Student: The target is the DUF5655 domain-containing protein from Clostridium beijerinckii, and the binder is a small helical protein of 71 residues. Here are the starting sequences.
Target: MIVYTEEDHFKNSSEEIIDLYNRIKEYITSLNDNITIKAKKLEIGFVYNNKIMIDIHLQKRALKIWLSTKWGTIDDSKHLAKDMSKTGHWGNGDYVIQISDDEELEYIFSLIKQVYKIKSNNITY
Starting binder: QEPKTPEEMLAVLRDMVDDGSADSAEKDAVSDRIVKTGSKKVIRAMLQLAKDRYGEDRQERVKAEVAALLQ

Structure prediction before any mutation:
């Protein structure tokens, strides 16, 4: 069994993208102490209650972020995410966002909070 | 070693999901192979994996694909 670390992923990316990733990580982990980080071969995963919540792929000059929820279950009013619901049934999630800077970061946090609420199963809708 | 059993195929799919070592097309291919075996026991376990890792909405999507493939 190969064990990957966050540092393994940092070697393939720039300092600016690592900093952006760390800001996102801080937000995600602030939502709940029981959110765990699992560095995988190609992505860093954020897991809550054994359910995959978010996967992040650190590229050299971009972050690719999957929100692991069914298309239509969160409010993406800016249409920042691409719809991946038609590309198979074992994908990382139906919402994929790619960013290279912090311009939309606060908005992305709002999307992340919505996924967290779905995965926590603790919000009456 | 070939062909792999349905149980071995499920173990491969679980590792792909948990290890993040495969893209969606690769995982879909293994999922389709599991369905083709006709093993009801292993297909149910695959549906449980989808629910356990992603939730009931994902389980429903995979179940619909299973039904389409087995028709």
């Amino acid at each position: 069994m190969i064990v990957y670390t966050e540092e393994d992923h940092f070697k393939n990316s720039s300092e600016e993208i690592i900093d952006l990733y760390n800001r996102i990580k801080e937000y995600i982990t602030s939502l709940n102490d029981n959110i765990t980080i699992k560095a995988k071969k190609l992505e860093i995963g954020f897991v809550y209650n054994n359910k995959i919540m978010i996967d992040i792929h650190l590229q050299k000059r971009a972050l690719k972020i999957w929100l692991s929820t069914k298309w239509g279950t969160i409010d993406d009013s800016k249409h920042l995410a691409k719809d991946m619901s038609k590309t198979g049934h074992w994908g990382n999630g139906d919402y994929v966002i790619q960013i290279s800077d912090d311009e939309e970061l606060e908005y992305i946090f709002s999307l992340i909070k919505q996924v967290y609420k779905i995965k926590s199963n603790n919000i009456t809708y | 070693q070939e062909p792999k059993t349905p149980e071995e195929m499920l173990a491969v799919l679980r590792d792909m999901v948990d290890d993040g070592s495969a893209d969606s097309a690769e995982k879909d291919a293994v999922s389709d192979r599991i369905v083709k075996t006709g093993s009801k026991k292993v297909i149910r376990a695959m549906l449980q994996l989808a629910k356990d890792r992603y939730g009931e909405d994902r389980q429903e999507r995979v179940k619909a694909e299973v039904a389409a493939l087995l028709q």
How does this starting design sit on the target?

Tutor: Its four helices gather around one target residue, W90. From the binder, L13 and V17 on helix 1, K27 and S31 on helix 2, M46, L49, A50 and Y54 on helix 3, and V62 on helix 4 all lie against that ring. Around this center is a polar rim: binder D28 and R58 hydrogen-bond to the target's backbone around H89, W90 and G91, R61 forms a salt bridge with target D94, and the backbones of binder D18, D19, R53 and Y54 bond to the target's K38, K41, I52 and K119. Every pose and every verdict we discuss is a model's output; nothing here has been measured in an experiment.

Student: Take K27Y first, on helix 2. Is this replacement a help, a hindrance, or neither for binding the target?

Tutor: A hindrance, and a large one, by prediction. In the template, the K27 side chain hydrogen-bonds to the backbone of target W90 and lies along its ring. With Y27 the model settles on no reliable placement, so there are no new contacts to compare. A likely reason is that tyrosine lacks lysine's positive charge and brings a bulky ring instead. The template keeps K27.

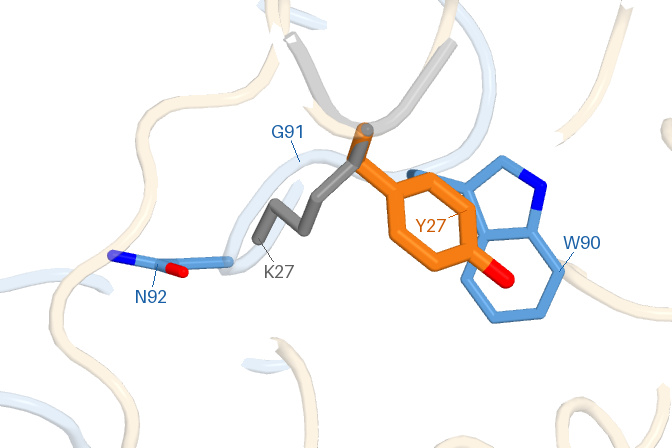
K27Y laid onto the earlier design's pose, with the old side chain in gray, the new one in orange, and target residues W90, G91 and N92 in blue. Here and below, any dashes link polar atoms that lie close in one sampled model; some don't hold up in repeat predictions, and the text doesn't count them.

Student: Next is G55A, in the loop between helices 3 and 4. How does this candidate compare with the template in its binding?

Tutor: It is predicted to bind much worse. G55 itself only grazes target K51, and A55 does little more, brushing K51 and K119. The changes are in its neighbors: the backbone bond from binder R53 to target I52 disappears, as do Y54's packing on I52 and D18's backbone bond to K38. Some contacts appear, including a salt bridge from R58 to target D94, but they don't rescue the prediction. Perhaps the loop needs glycine's flexibility to hold its neighbors in place. G55 stays.

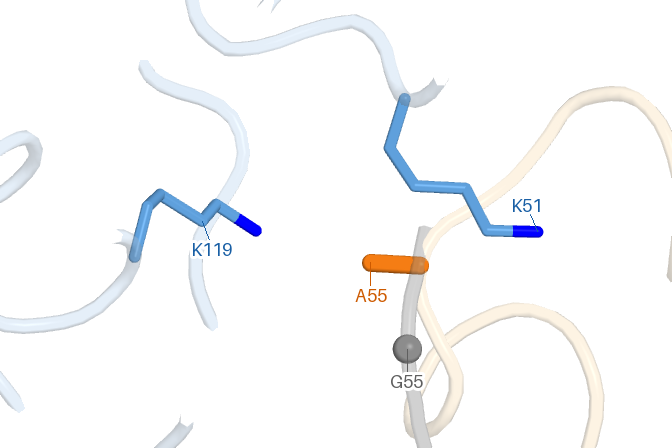
G55A in close-up, with target residues K51 and K119.

Student: Then D28Q, on helix 2. Which describes it better: a stronger binder than the template, or a weaker one?

Tutor: A weaker one, by a wide predicted margin. The D28 side chain packs on target G88 and hydrogen-bonds to the backbone of both H89 and W90. Q28 keeps only the bond to H89. Glutamine is longer and uncharged, so it probably can't replace the compact, negatively charged aspartate here. D28 remains in the template.

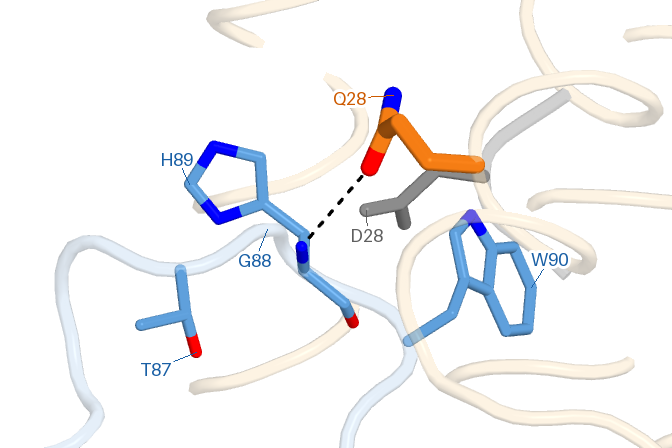
D28Q in close-up, with target residues T87, G88, H89 and W90.

Student: What about L13V, on helix 1? Would the binder bind better or worse?

Tutor: Much worse, according to the prediction. L13 rests against the target's W90, while V13 makes no lasting contact with the target. The backbone bond from binder D18 to target K38 goes too. Valine is also apolar but smaller, so it plausibly falls short of the ring. The template still has L13.

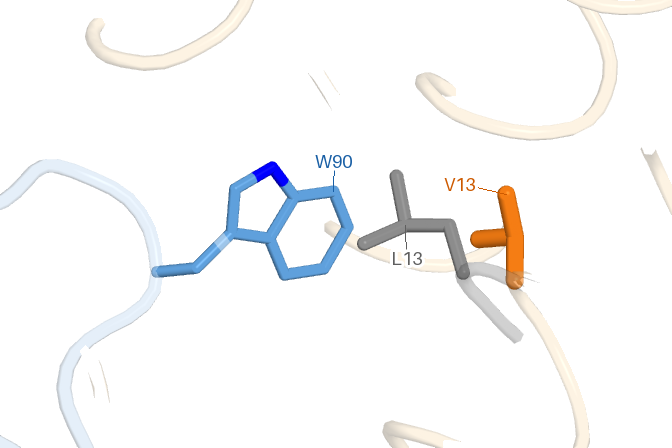
L13V in close-up, with target residue W90.

Student: Now D57W, near the start of helix 4, where the aspartate packs on target K70. Help, hindrance, or neither?

Tutor: A help, the model predicts, and a clear one. W57 still covers target K70 and now reaches T69 as well. Next to it, binder R58 also gains packing on target H89 and W90. The large, flat tryptophan side chain likely offers more surface to this edge of the target than aspartate did. This replacement is carried forward, so the template now has W57.

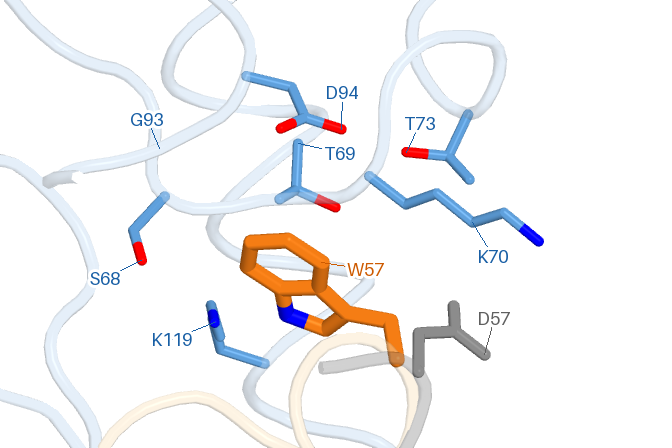
D57W in close-up, with target residues S68, T69, K70, T73, G93, D94 and K119.

Student: On that new template, consider K51E, on helix 3. How does it compare?

Tutor: It is predicted to be far worse, with no dependable pose. The contacts don't explain why. The binder's K51 has only a marginal contact with the target's own K51, and simple charge reasoning might even have favored a glutamate beside that lysine. The template keeps its K51.

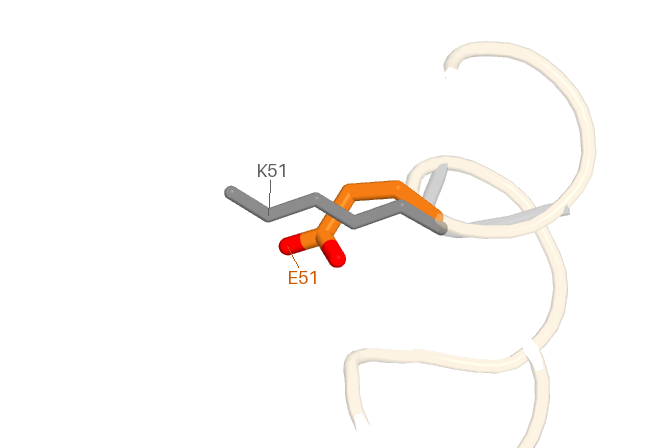
K51E laid onto the earlier design's pose, with no target residue close enough to be drawn.

Student: One residue further along helix 3 is D52G. Is this candidate the stronger binder or the weaker one?

Tutor: The weaker one, and the predicted drop is large. D52 makes only slight contact with target N50 and K51, so little is lost there directly. But the model no longer places the binder with any certainty. Glycine tends to loosen helices, and this helix carries several of the residues around W90, so the harm may come through the binder's own fold. D52 stays.

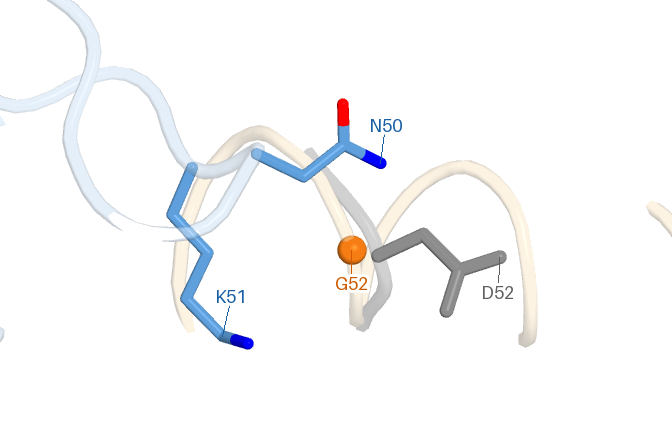
D52G laid onto the earlier design's pose, with target residues N50 and K51.

Student: M46W is also on helix 3, facing the target's W90. With this bulkier side chain, does the candidate bind better than the template, or worse?

Tutor: Much worse, as predicted. W46 still packs on target W90, just as M46 does. The cost shows up on helix 2, where binder S24 loses its hydrogen bond to the backbone of G91 and S31 loses its packing on W90. Tryptophan is bulkier and more rigid than methionine, and may push that helix out of place. M46 is retained.

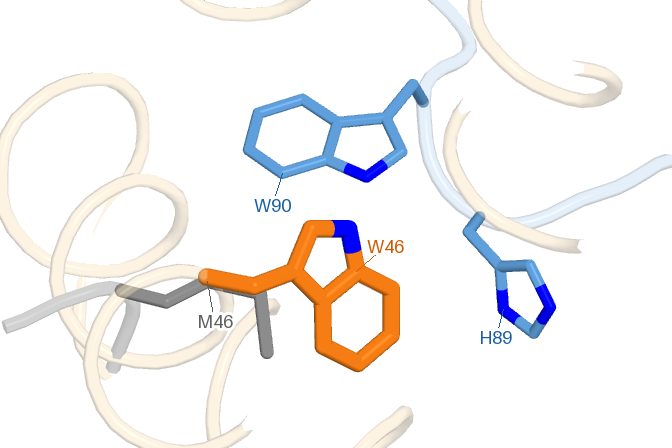
M46W in close-up, with target residues H89 and W90.

Student: Back to position 27 with K27N, a smaller polar residue this time. Help, hindrance, or neither?

Tutor: A hindrance by prediction, plain but not as severe as K27Y. N27 keeps both of lysine's contacts, the hydrogen bond to W90's backbone and the packing on its ring. Elsewhere, D19 gains a salt bridge with target K38 and A22 gains contacts with E43, while R58 no longer packs on W90. That mixed picture doesn't settle the matter, though asparagine, like tyrosine, lacks lysine's positive charge. K27 stays in the template.

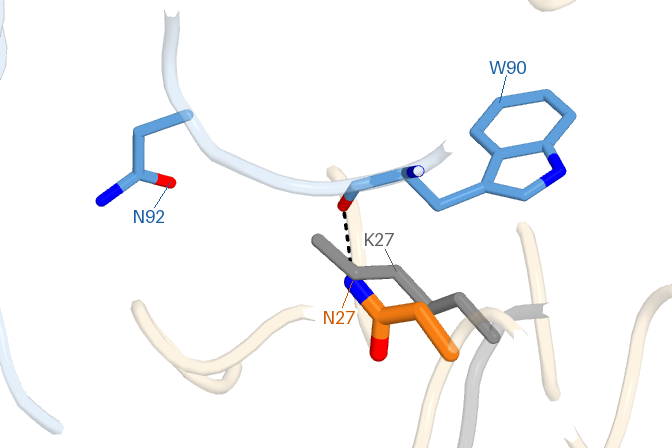
K27N in close-up, with target residues W90 and N92.

Student: R58A removes most of a long side chain on helix 4. How does it compare with the template?

Tutor: It is predicted to bind worse, by a clear margin. R58 hydrogen-bonds to the backbone of target H89 and G91 and packs on H89 and W90. A58 has no stable contact with the target at all. Alanine is simply too short and has no polar group to offer, which probably accounts for the loss. The template keeps R58.

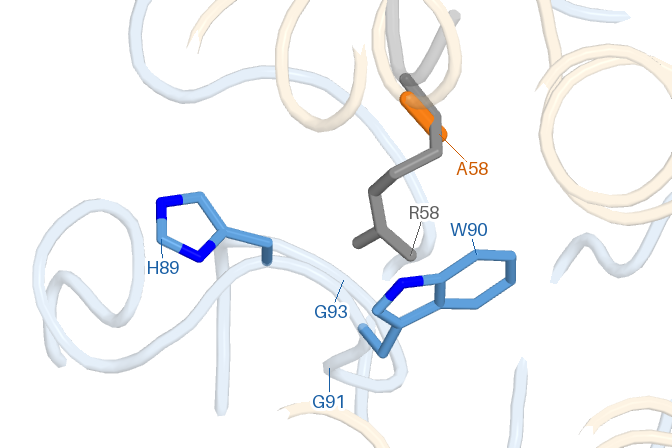
R58A in close-up, with target residues H89, W90, G91 and G93.

Student: S31Q, on helix 2, lengthens a residue that touches W90. Stronger or weaker?

Tutor: Weaker, with a large predicted loss. S31 hydrogen-bonds to target W90 and packs on it. With Q31 the model finds no pose it can trust. Glutamine is also polar, so polarity alone isn't enough; its extra length may not fit in the space a small serine fills. S31 is kept.

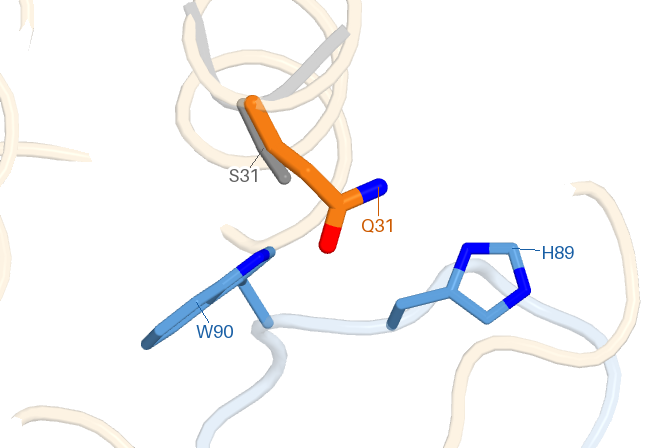
S31Q laid onto the earlier design's pose, with target residues H89 and W90.

Student: And L49N, on helix 3, where leucine lies against W90. Better or worse?

Tutor: Much worse, the model predicts, and again without a trustworthy pose. Asparagine swaps an apolar side chain for a polar one facing an aromatic ring, which likely weakens the apolar cluster around it. The template still has L49.

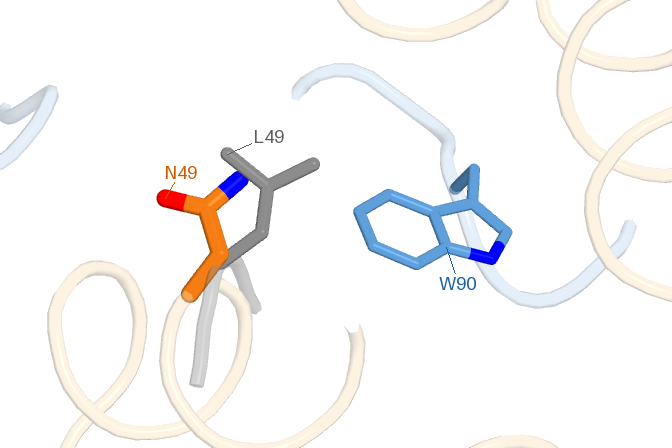
L49N laid onto the earlier design's pose, with target residue W90.

Student: Its neighbor is the site of A50S, which adds a single hydroxyl. Help, hindrance, or neither?

Tutor: A hindrance, clear in the prediction though not among the largest. S50 packs on target W90 just as A50 does, so the listed contacts don't show what is lost. The added hydroxyl may be unwelcome in such an apolar spot. A50 remains.

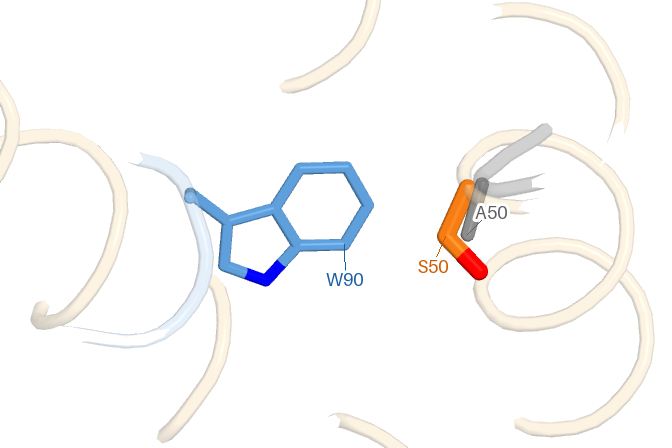
A50S in close-up, with target residue W90.

Student: K27Y was judged before W57 came in. How does it compare with the present template?

Tutor: It is still predicted to bind far worse. This time there is a pose to read: Y27 packs on target W90 and G91, but lysine's hydrogen bond to W90's backbone is gone, and so is S24's bond to the backbone of G91. Aromatic contact apparently doesn't make up for losing lysine's charge and hydrogen bond. K27 stays.

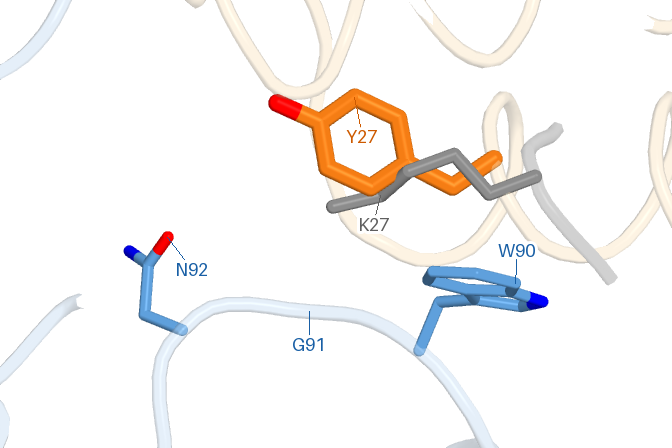
K27Y in close-up on the W57 template, with target residues W90, G91 and N92.

Student: R58H keeps a ring and some polarity where alanine had neither. Is it a stronger binder than the template, or a weaker one?

Tutor: A weaker one, plainly, by prediction. H58 keeps a hydrogen bond to H89's backbone and packing on W90, but loses the bond to G91's backbone and the packing on H89. Histidine is shorter than arginine, so it probably can't cover all the same ground. R58 is kept.

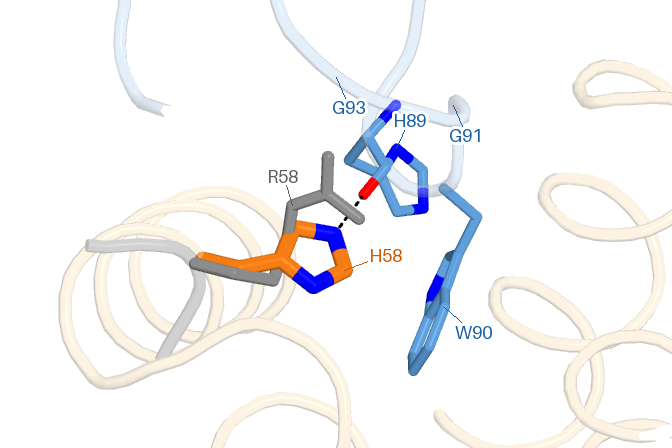
R58H in close-up, with target residues H89, W90, G91 and G93.

Student: L49F returns to helix 3, with an aromatic ring in place of leucine. Better or worse?

Tutor: Better, and clearly so in the prediction. F49 packs on target W90 as L49 did, so the list of contacts doesn't change. Phenylalanine is apolar like leucine but larger and aromatic, which could give a fuller contact with the tryptophan ring. It is carried forward: the template now has both W57 and F49.

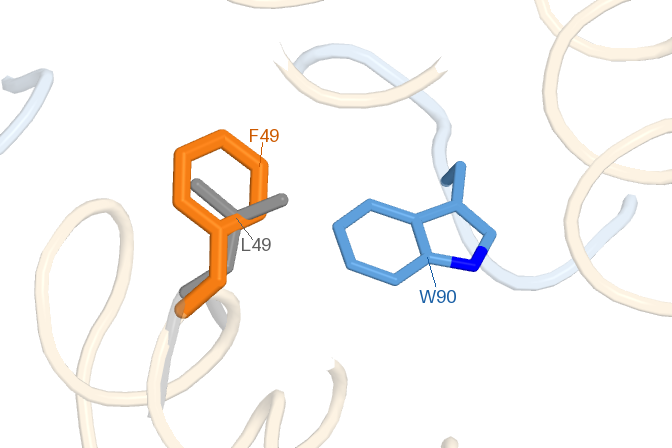
L49F in close-up, with target residue W90.

Student: On that template, S31E puts a charged residue beside W90. Help, hindrance, or neither?

Tutor: A hindrance, and a large one as modelled, with no pose to rely on. S31's hydrogen bond and packing on target W90 can't be traced in the variant. Glutamate, like glutamine, is longer than serine, and it also brings a negative charge to a largely apolar cluster. S31 stays.

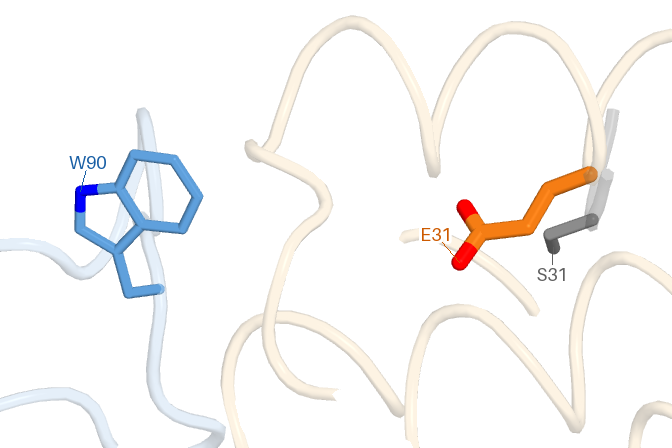
S31E in close-up, with target residue W90.

Student: So which design comes out on top overall?

Tutor: The template carrying D57W and L49F, predicted to bind far better than the starting design.
Final binder: QEPKTPEEMLAVLRDMVDDGSADSAEKDAVSDRIVKTGSKKVIRAMLQFAKDRYGEWRQERVKAEVAALLQ

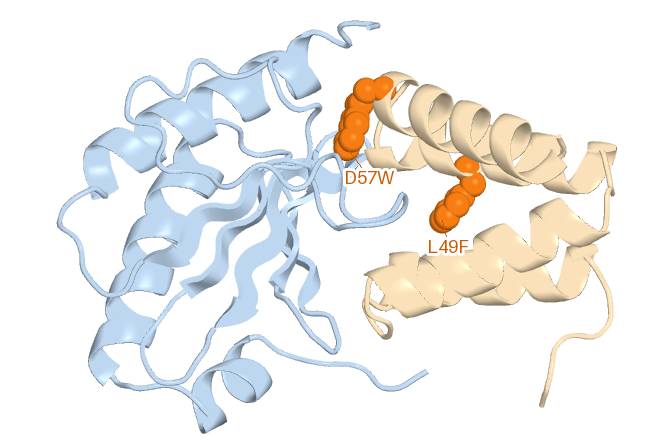
The whole final complex, with the target in pale blue, the binder in pale orange, and the side chains that differ from the start as orange spheres.

Student: What, then, does this target want from a binder?

Tutor: Above all, the predictions favor a close-fitting pocket around target W90. Position 13 favors leucine over the smaller valine, and position 49 favors a large apolar side chain, with phenylalanine ahead of leucine and asparagine poor. Position 46 favors methionine over bulky tryptophan, so more aromatic surface isn't always better. Positions 31 and 50 favor small residues: serine at 31, where two longer ones fare badly, and alanine at 50, where even a hydroxyl costs something.

Around that pocket, the predictions favor side chains that reach the target's exposed backbone. That means lysine at 27, aspartate at 28, and arginine at 58, where alanine and histidine both fall short. At the edge, tryptophan at 57 is favored over aspartate, covering target T69 and K70.

They also favor leaving G55, D52 and K51 alone. These residues barely touch the target, yet each replacement tried there is predicted to be very costly, for reasons the contacts only partly show or don't show at all. So avoid polar or oversized newcomers against W90, shortened side chains at the rim, and the assumption that a position with few contacts is free to change.